# Designing a minibinder for a DUF2577 protein

One site on the DUF2577 domain-containing protein from Paenibacillaceae presented two kinds of chemistry side by side. A helix displayed oily tryptophan, methionine and phenylalanine side chains, while a nearby strand set a pair of isoleucines among acidic residues. A binder had to cover the greasy surfaces without leaving the neighboring charges cut off from both water and partners.

The target sequence: MEEWSINMAKMFKERENKAPLEPTTGKVIGLLPNLRLSLGDEIILDDEDIIVSNRIYSLNLVVGDELILFPSANGQAYYVMDKVGG

The starting minibinder, 94 residues long: SEVIRFQRSGGYIYLEIEHRDDGTLAIEMGIPSSSRPLEIDLSRYSPARVAAIKARVRALKIAFRQLILDEDPEVDAEYEAFAEETFREIERLA

Predicted complex (target, then binder):
Amino acid sequence: MEEWSINMAKMFKERENKAPLEPTTGKVIGLLPNLRLSLGDEIILDDEDIIVSNRIYSLNLVVGDELILFPSANGQAYYVMDKVGG
Amino acid sequence: SEVIRFQRSGGYIYLEIEHRDDGTLAIEMGIPSSSRPLEIDLSRYSPARVAAIKARVRALKIAFRQLILDEDPEVDAEYEAFAEETFREIERLA
């Protein structure tokens, strides 16, 4: 078993044991089907980083729209749930 | 191609990843202890080797997101050490 793989598993397990990350919003910077989001102007999330709810595909998104994001327990992914209401 | 940048207030922490049209993967990592670039011609490697490289790149992305979001100094040191180790793994595989 690779030493790196063991260390990776430890890191993710320790993250799951911490207090959960909080919901946040992401700004659309790239449109479907290759959705790209900006998180706080510091983090770019692409399709490898997100799990997009079926609801999102029914929206006519534009760049600058804000979407509600829920992080996974270990921070590996973000669930993209819905557009921020108005 | 894509460029992902993480920059933290009060320090120079960043990760830039670019998937170039010619099949080159360009990575630049900055942590307080070091800053170094890496370019990898992914077309040279088997699908299994490419998958191994990509898994480590994904782990780097996750570690840097945690560094930006987490403000616990002991946890930050662990993520920095893991990021350094993971970058060395990518260098070894390339």

The binder met this site with its first strand and two helices. All structures and binding effects described here were computed, not measured. Each variant was built on the best design so far, called the template, and compared with it.

1. The first variant put aspartate in place of the binder's Glu2, which sat on the first strand near the like charge of target Asp46, and glutamate in place of Val75, which grazed target Lys18 from the second helix. The pair brought a predicted gain and entered the template. Asp2 formed a salt bridge with target Arg36, and Glu75 formed one with Lys18, although binder Arg58 lost two polar contacts. Better charge matching probably helped, but neither change was tested alone.

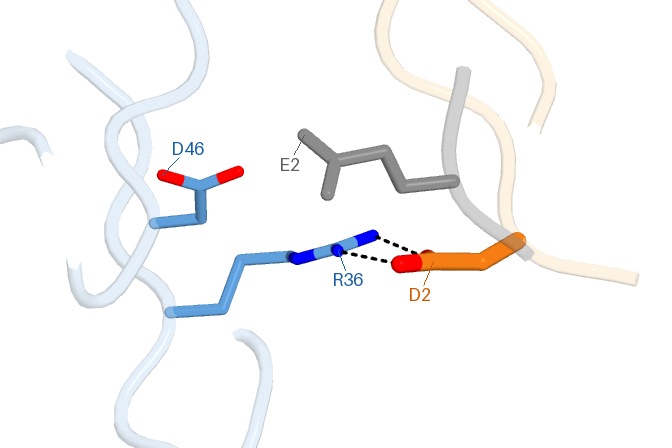
Aspartate in place of Glu2 near target Arg36 and Asp46, with the old side chain gray, the new one orange and target residues blue. Here and below, any dashes link polar atoms that lie close in one sampled model; the text follows the consensus of the predictions, so the two can differ.

2. Phenylalanine went in place of Glu85, a second-helix residue that lay against target Trp4 and hydrogen-bonded to target Asn7. The predicted loss was large, and the template stood. No reliable model of the complex emerged. A phenyl ring cannot replace that hydrogen bond, and it may also have crowded the target's helix.

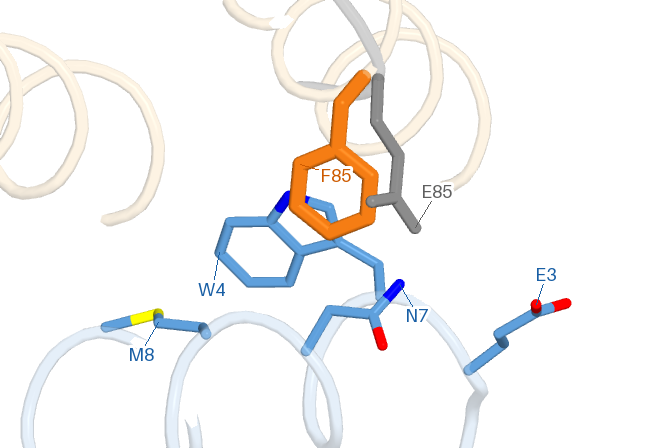
Phenylalanine in place of Glu85, laid onto the template's pose beside target Trp4 and Asn7.

3. The binder's first helix took valine in place of Ala55 and methionine in place of Arg65. Ala55 had only brushed target Trp4, whereas Arg65 had rested on target Ile43, Leu45 and Tyr78, paired with Asp49 and hydrogen-bonded to the backbone of Gly75 and Gln76. A large predicted loss ruled the variant out, and the binder could not be placed with confidence. Methionine can mimic arginine's greasy stem but not its charged tip, making it the likelier cause.

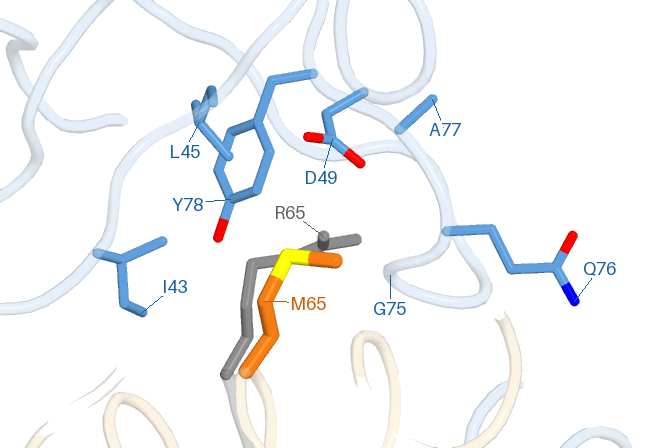
Methionine in place of Arg65, among target Ile43, Asp49, Gly75 and Gln76.

4. Next came valine in place of Phe6, which leaned on target Ile43 from the first strand, and tryptophan in place of Arg56, a first-helix residue that touched target Trp4 and formed a salt bridge with target Glu2. Together they produced a large predicted loss and were dropped. The binding arrangement became uncertain. Reduced packing at position 6, excess bulk at 56, or both could have been responsible.

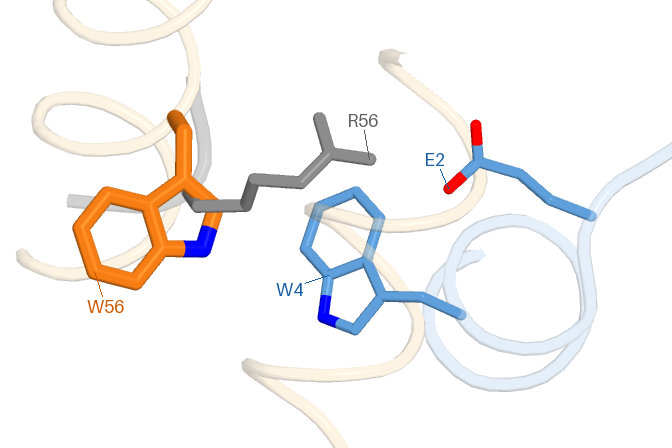
Tryptophan in place of Arg56, overlaid on the template's pose with target Glu2 and Trp4.

5. This variant combined tyrosine in place of Gln7, aspartate in place of Arg58 and leucine in place of Arg65. Gln7 had paired backbones with target Glu42, Arg58 had touched target Glu48 and Gln76, and Arg65 had bridged to target Asp49. The outcome was a large predicted loss, so none was kept. There was no dependable pose to inspect, but removing two positive charges and adding a negative one probably suited this acidic patch poorly.

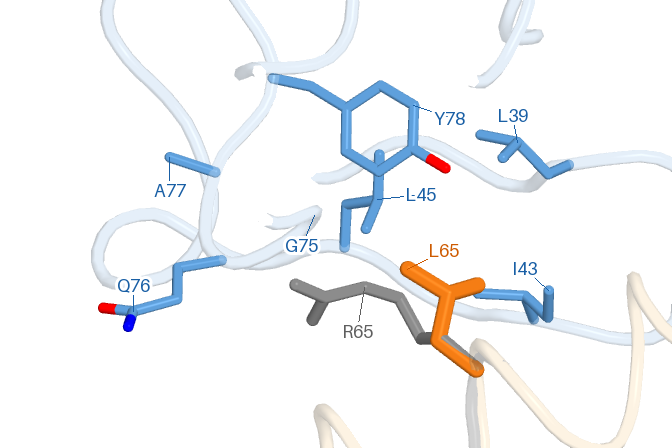
Leucine in place of Arg65, laid onto the template's pose near target Ile43, Leu45 and Tyr78.

6. The binder received valine in place of Ile4, tryptophan in place of Arg56 and alanine in place of Glu75. On the target, Ile4 had contacted Ile44 and Asp46, Arg56 had met Glu2 and Trp4, and Glu75 had paired with Lys18. A predicted loss left the template as it was. The model settled on no clear complex, and since each change disturbed an existing contact, any could have contributed.

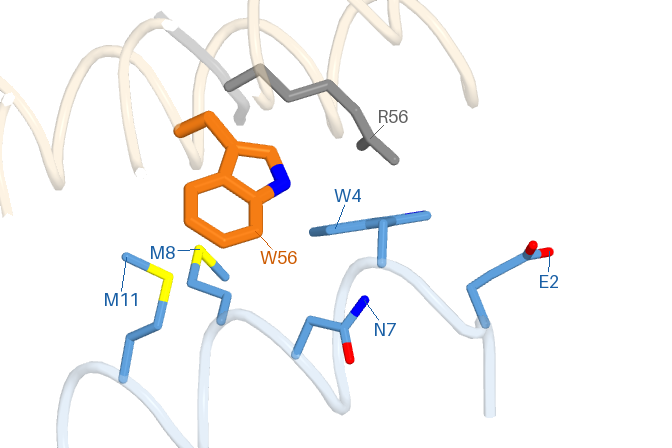
Tryptophan in place of Arg56, with target Glu2, Trp4, Asn7, Met8 and Met11.

7. Arginine went in place of both Lys61 and Glu89. From the first helix, Lys61 had formed salt bridges with target Asp46, Glu48 and Asp49; from the second, Glu89 had touched target Trp4 near the like charge of target Glu2. The variant was set aside with a large predicted loss, its position on the target unresolved. Charge alone would have favored these changes, so side-chain shape or effects within the binder may have mattered more.

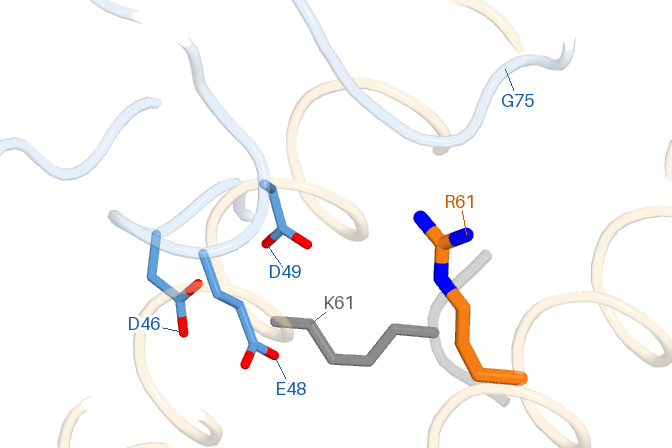
Arginine in place of Lys61, overlaid on the template's pose by target Asp46, Glu48 and Asp49.

8. Glutamine in place of Val3 came with leucine in place of Arg65 and valine in place of Leu69. Val3 had skimmed target Arg36, while the other two had lain against target Ile43, with Arg65 also making its polar contacts. The predicted loss was large, and the changes were discarded. No trustworthy pose remained. Every variant lacking Arg65 had now fared badly, which suggested that it mattered, though it was never changed alone.

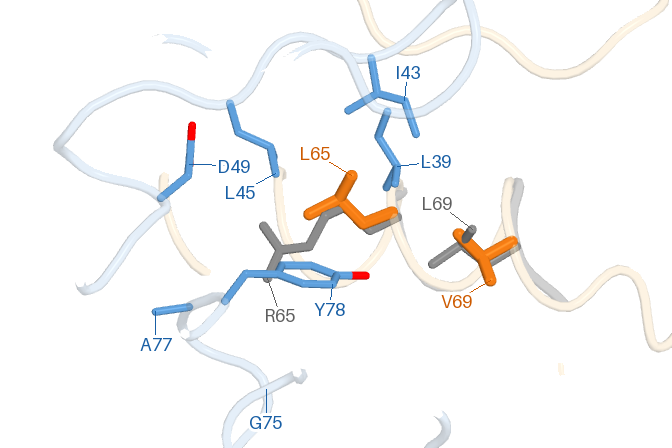
Leucine in place of Arg65 and valine in place of Leu69, near target Ile43, Leu45 and Asp49.

9. Tyrosine in place of Phe6 added a hydroxyl to the binder ring that rested on target Ile43. This gave a predicted gain and became part of the template. Tyr6 kept that contact, reached target Ile44 and hydrogen-bonded to its backbone, while binder Arg65 lost touch with target Tyr78. The benefit probably came from satisfying a backbone polar group without giving up the ring's packing.

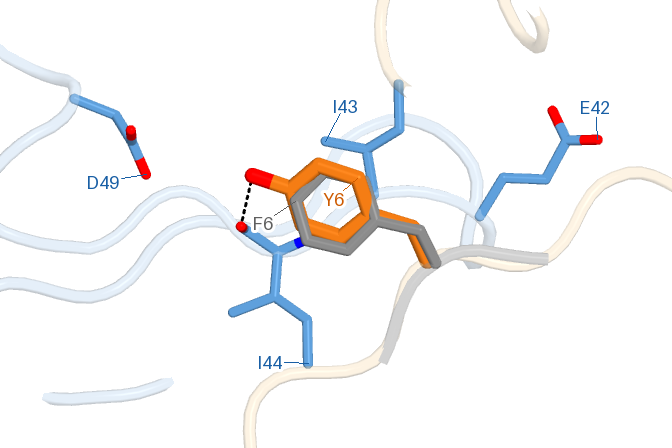
Tyrosine in place of Phe6, beside target Ile43 and Ile44.

10. Isoleucine went in place of both Val3 and Tyr6, with histidine in place of Arg56. Val3 had made a backbone hydrogen bond to target Arg36, Tyr6 had engaged target Ile43 and Ile44, and Arg56 had met target Glu2 and Trp4. The prediction was essentially unchanged, and the template stayed. Ile3 kept the backbone bond, Ile6 touched only Ile43, and His56 lay against target Met1 and Trp4. A new backbone bond between binder Arg5 and target Ile44 may have offset the missing hydroxyl and salt bridge.

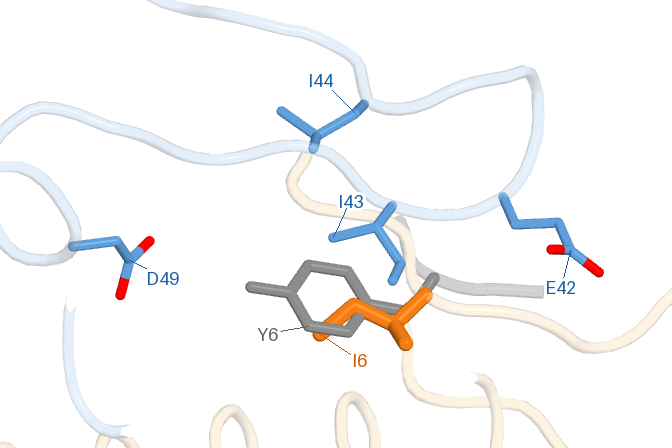
Isoleucine in place of Tyr6, with target Glu42, Ile43, Ile44 and Asp49.

11. Serine was tried in place of Tyr14, a second-strand residue with no lasting target contact. Neither a predicted gain nor a loss followed, and it was not adopted. Ser14 also stayed clear of the target, which probably explained the indifference, although binder Tyr6 lost its packing against target Ile44.

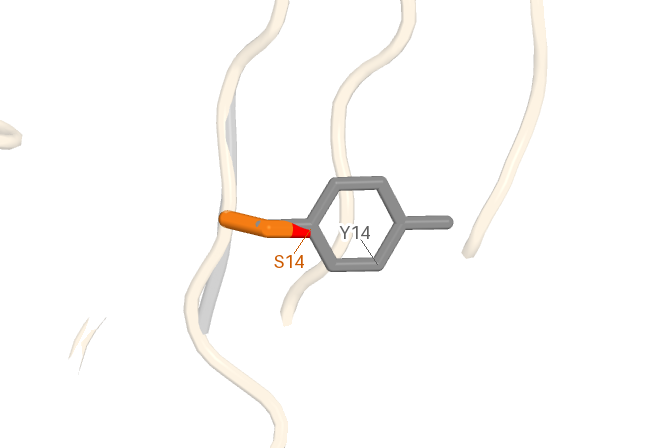
Serine in place of Tyr14, with no target residue near enough to draw.

12. On the first helix, arginine went in place of Gln66, which had hydrogen-bonded to target Arg15. Predicted binding held about level, so the template kept glutamine. The longer side chain reached target Leu21 and the backbone of target Ala19, and binder Glu78 gained a salt bridge to Arg15. However, binder Glu75 let go of target Lys18, and binder Arg58 lost its bond to target Gln76. These exchanges may have cancelled out.

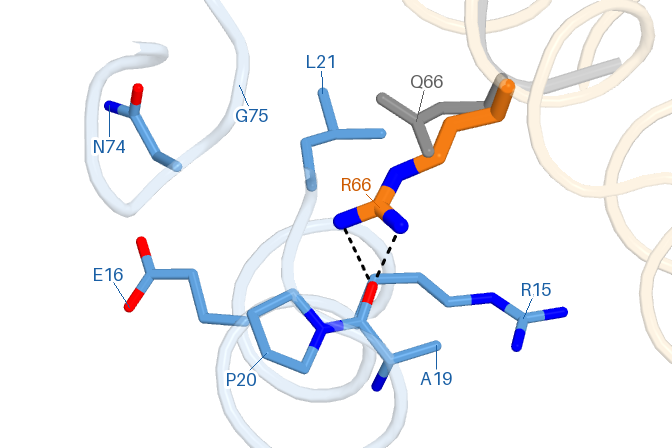
Arginine in place of Gln66, near target Arg15, Ala19 and Leu21.

13. This variant had serine in place of Ala59 and tryptophan in place of Phe82, one on each binder helix. Both old residues had pressed against target Trp4, and Phe82 also against target Met8 and Met11. The pair was rejected with a predicted loss. Neither new residue held a consistent target contact, and binder Arg56, Glu85 and Thr86 each lost an interaction. A polar group or a larger ring may have spoiled a snug hydrophobic fit.

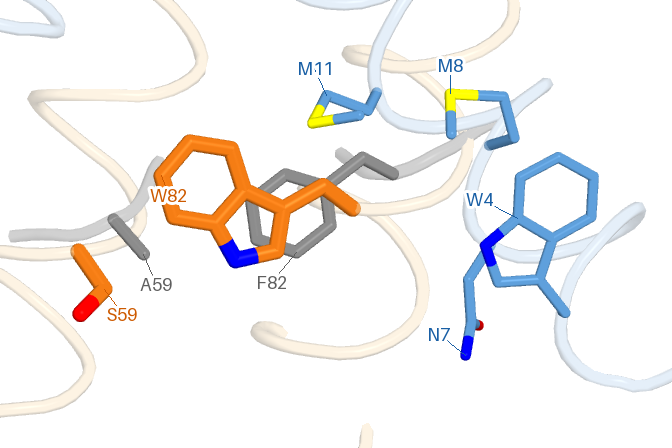
Tryptophan in place of Phe82 and serine in place of Ala59, with target Trp4, Met8 and Met11.

14. The first strand took valine in place of Asp2, the partner of target Arg36, and isoleucine in place of Tyr6, the partner of target Ile43 and Ile44. A large predicted loss kept both out of the template. Val2 merely grazed target Asp46, Ile6 had no stable contact, and binder Ile4 came away from Ile44 and Asp46. Because variant 10 had tolerated Ile6, the loss of Asp2, alone or in combination, was the likelier reason the strand loosened.

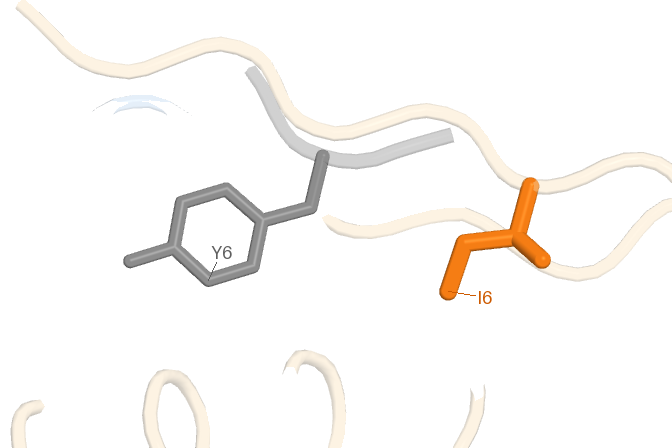
Isoleucine in place of Tyr6, with the template laid onto the variant's pose.

15. Lysine in place of Arg56 accompanied arginine in place of Lys61 and serine in place of Glu78. On the target, Arg56 had contacted Glu2 and Trp4, Lys61 had bridged Asp46, Glu48 and Asp49, and Glu78 had paired with Lys18 near Glu14. The predicted loss was large, and the template stood. Lys56 kept only the Trp4 contact, Arg61 retained the acidic partners, and Ser78 brushed target Met11. The two missing salt bridges may have contributed, but the contacts did not fully explain so steep a drop.

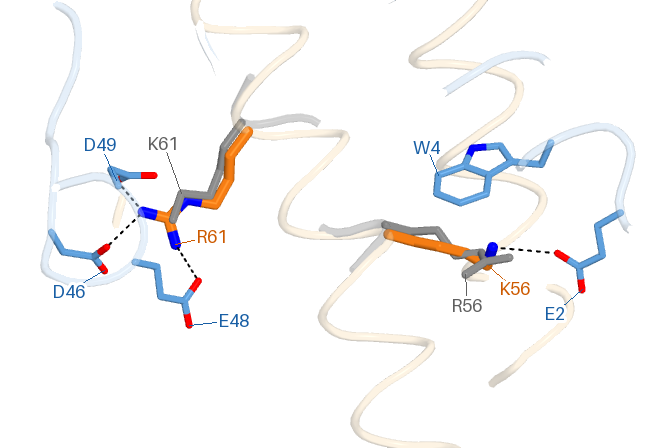
Arginine in place of Lys61 and lysine in place of Arg56, with target Glu2, Trp4, Asp46, Glu48 and Asp49.

16. Phenylalanine alone went in place of Arg56, the binder's neighbor to target Glu2 and Trp4. It caused a large predicted loss and was not retained. The complex could not be modelled reliably. Since histidine had been tolerated here without the salt bridge, the trouble may have been a bulky, wholly nonpolar ring beside the target's acid.

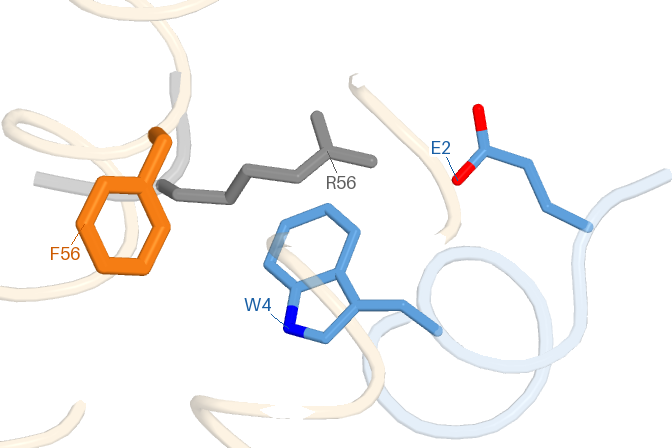
Phenylalanine in place of Arg56, laid onto the template's pose by target Glu2 and Trp4.

17. Arginine in place of Gln66 returned, with glycine in place of Tyr12 in a loop and alanine in place of Glu91 on the second helix. Only Gln66 had held a regular target contact, with Arg15. The trio earned a predicted gain and formed the new template. Arg66 hydrogen-bonded to the backbone of target Ala19 and lay against target Leu21 and Arg15, despite the latter's like charge. Binder Glu75 now paired with Arg15, and binder Leu69 reached Leu21. Arg66 alone had been neutral, so Gly12 or Ala91, both still off the interface, may have helped indirectly.

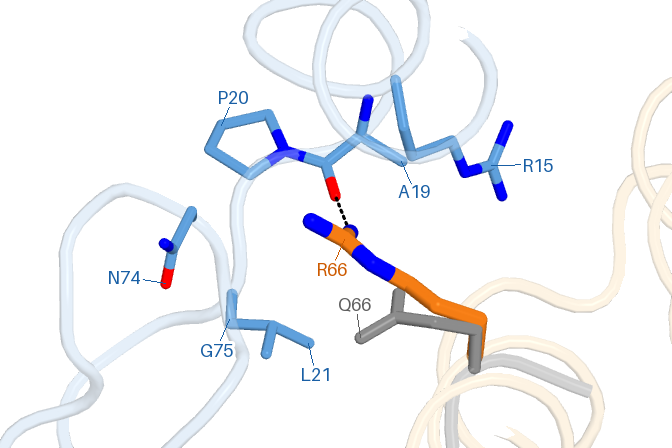
Arginine in place of Gln66, among target Arg15, Ala19, Pro20 and Leu21.

18. Isoleucine went in place of Val3, which lightly touched target Arg36 and Ile44, and valine in place of Ala26, a third-strand residue off the interface. With no appreciable predicted gain or loss, the template remained. Ile3 was just as peripheral and Val26 found no partner, probably explaining the tolerance, although binder Tyr6 and Arg66 each shed some packing.

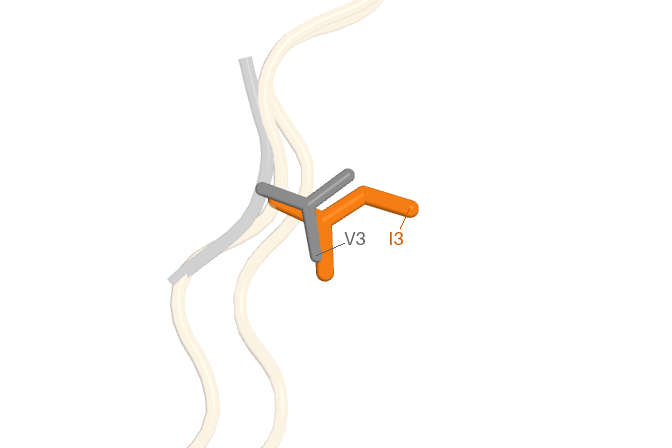
Isoleucine in place of Val3, with no target residue close enough to show.

Variant 17 was the best design overall, a large predicted gain over the start, with a moderately confident modelled interface. It carried the new residues Asp2, Tyr6, Gly12, Arg66, Glu75 and Ala91.

Its sequence: SDVIRYQRSGGGIYLEIEHRDDGTLAIEMGIPSSSRPLEIDLSRYSPARVAAIKARVRALKIAFRRLILDEDPEEDAEYEAFAEETFREIARLA

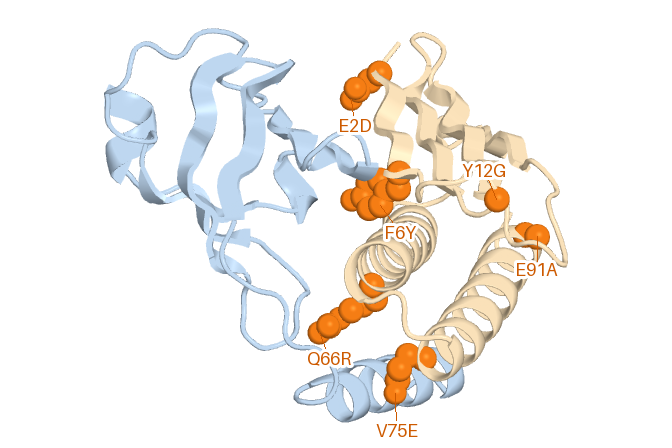
The whole final complex, with the target pale blue, the binder pale orange and side chains that differ from the start as orange spheres.

Along the target's strand, the predictions favored backbone pairing through binder Arg5 and Gln7, hydrophobic packing from Ile4, and aspartate at position 2 facing target Arg36. Tyrosine suited position 6 better than phenylalanine, apparently because it could both pack and hydrogen-bond. Facing the target's Asp46, Glu48 and Asp49, the favored binder kept the positive charges of Lys61 and Arg65. Variants with a hydrophobic residue at 65 or arginine at 61 all suffered large predicted losses, though always alongside other changes.

Around the target's Trp4, Met8, Met11 and Phe12, the predictions favored a close fit: a small binder Ala59, hydrophobic Ile62, Tyr79 and Phe82, and a polar rim of Arg56, Glu85 and Thr86. Nearby, binder Asp70 and Glu75 matched target Arg15, with Arg66 favored only in combination. The clearest thing to avoid was extra aromatic bulk on that rim, where phenylalanine at either 56 or 85 was enough for a large predicted loss.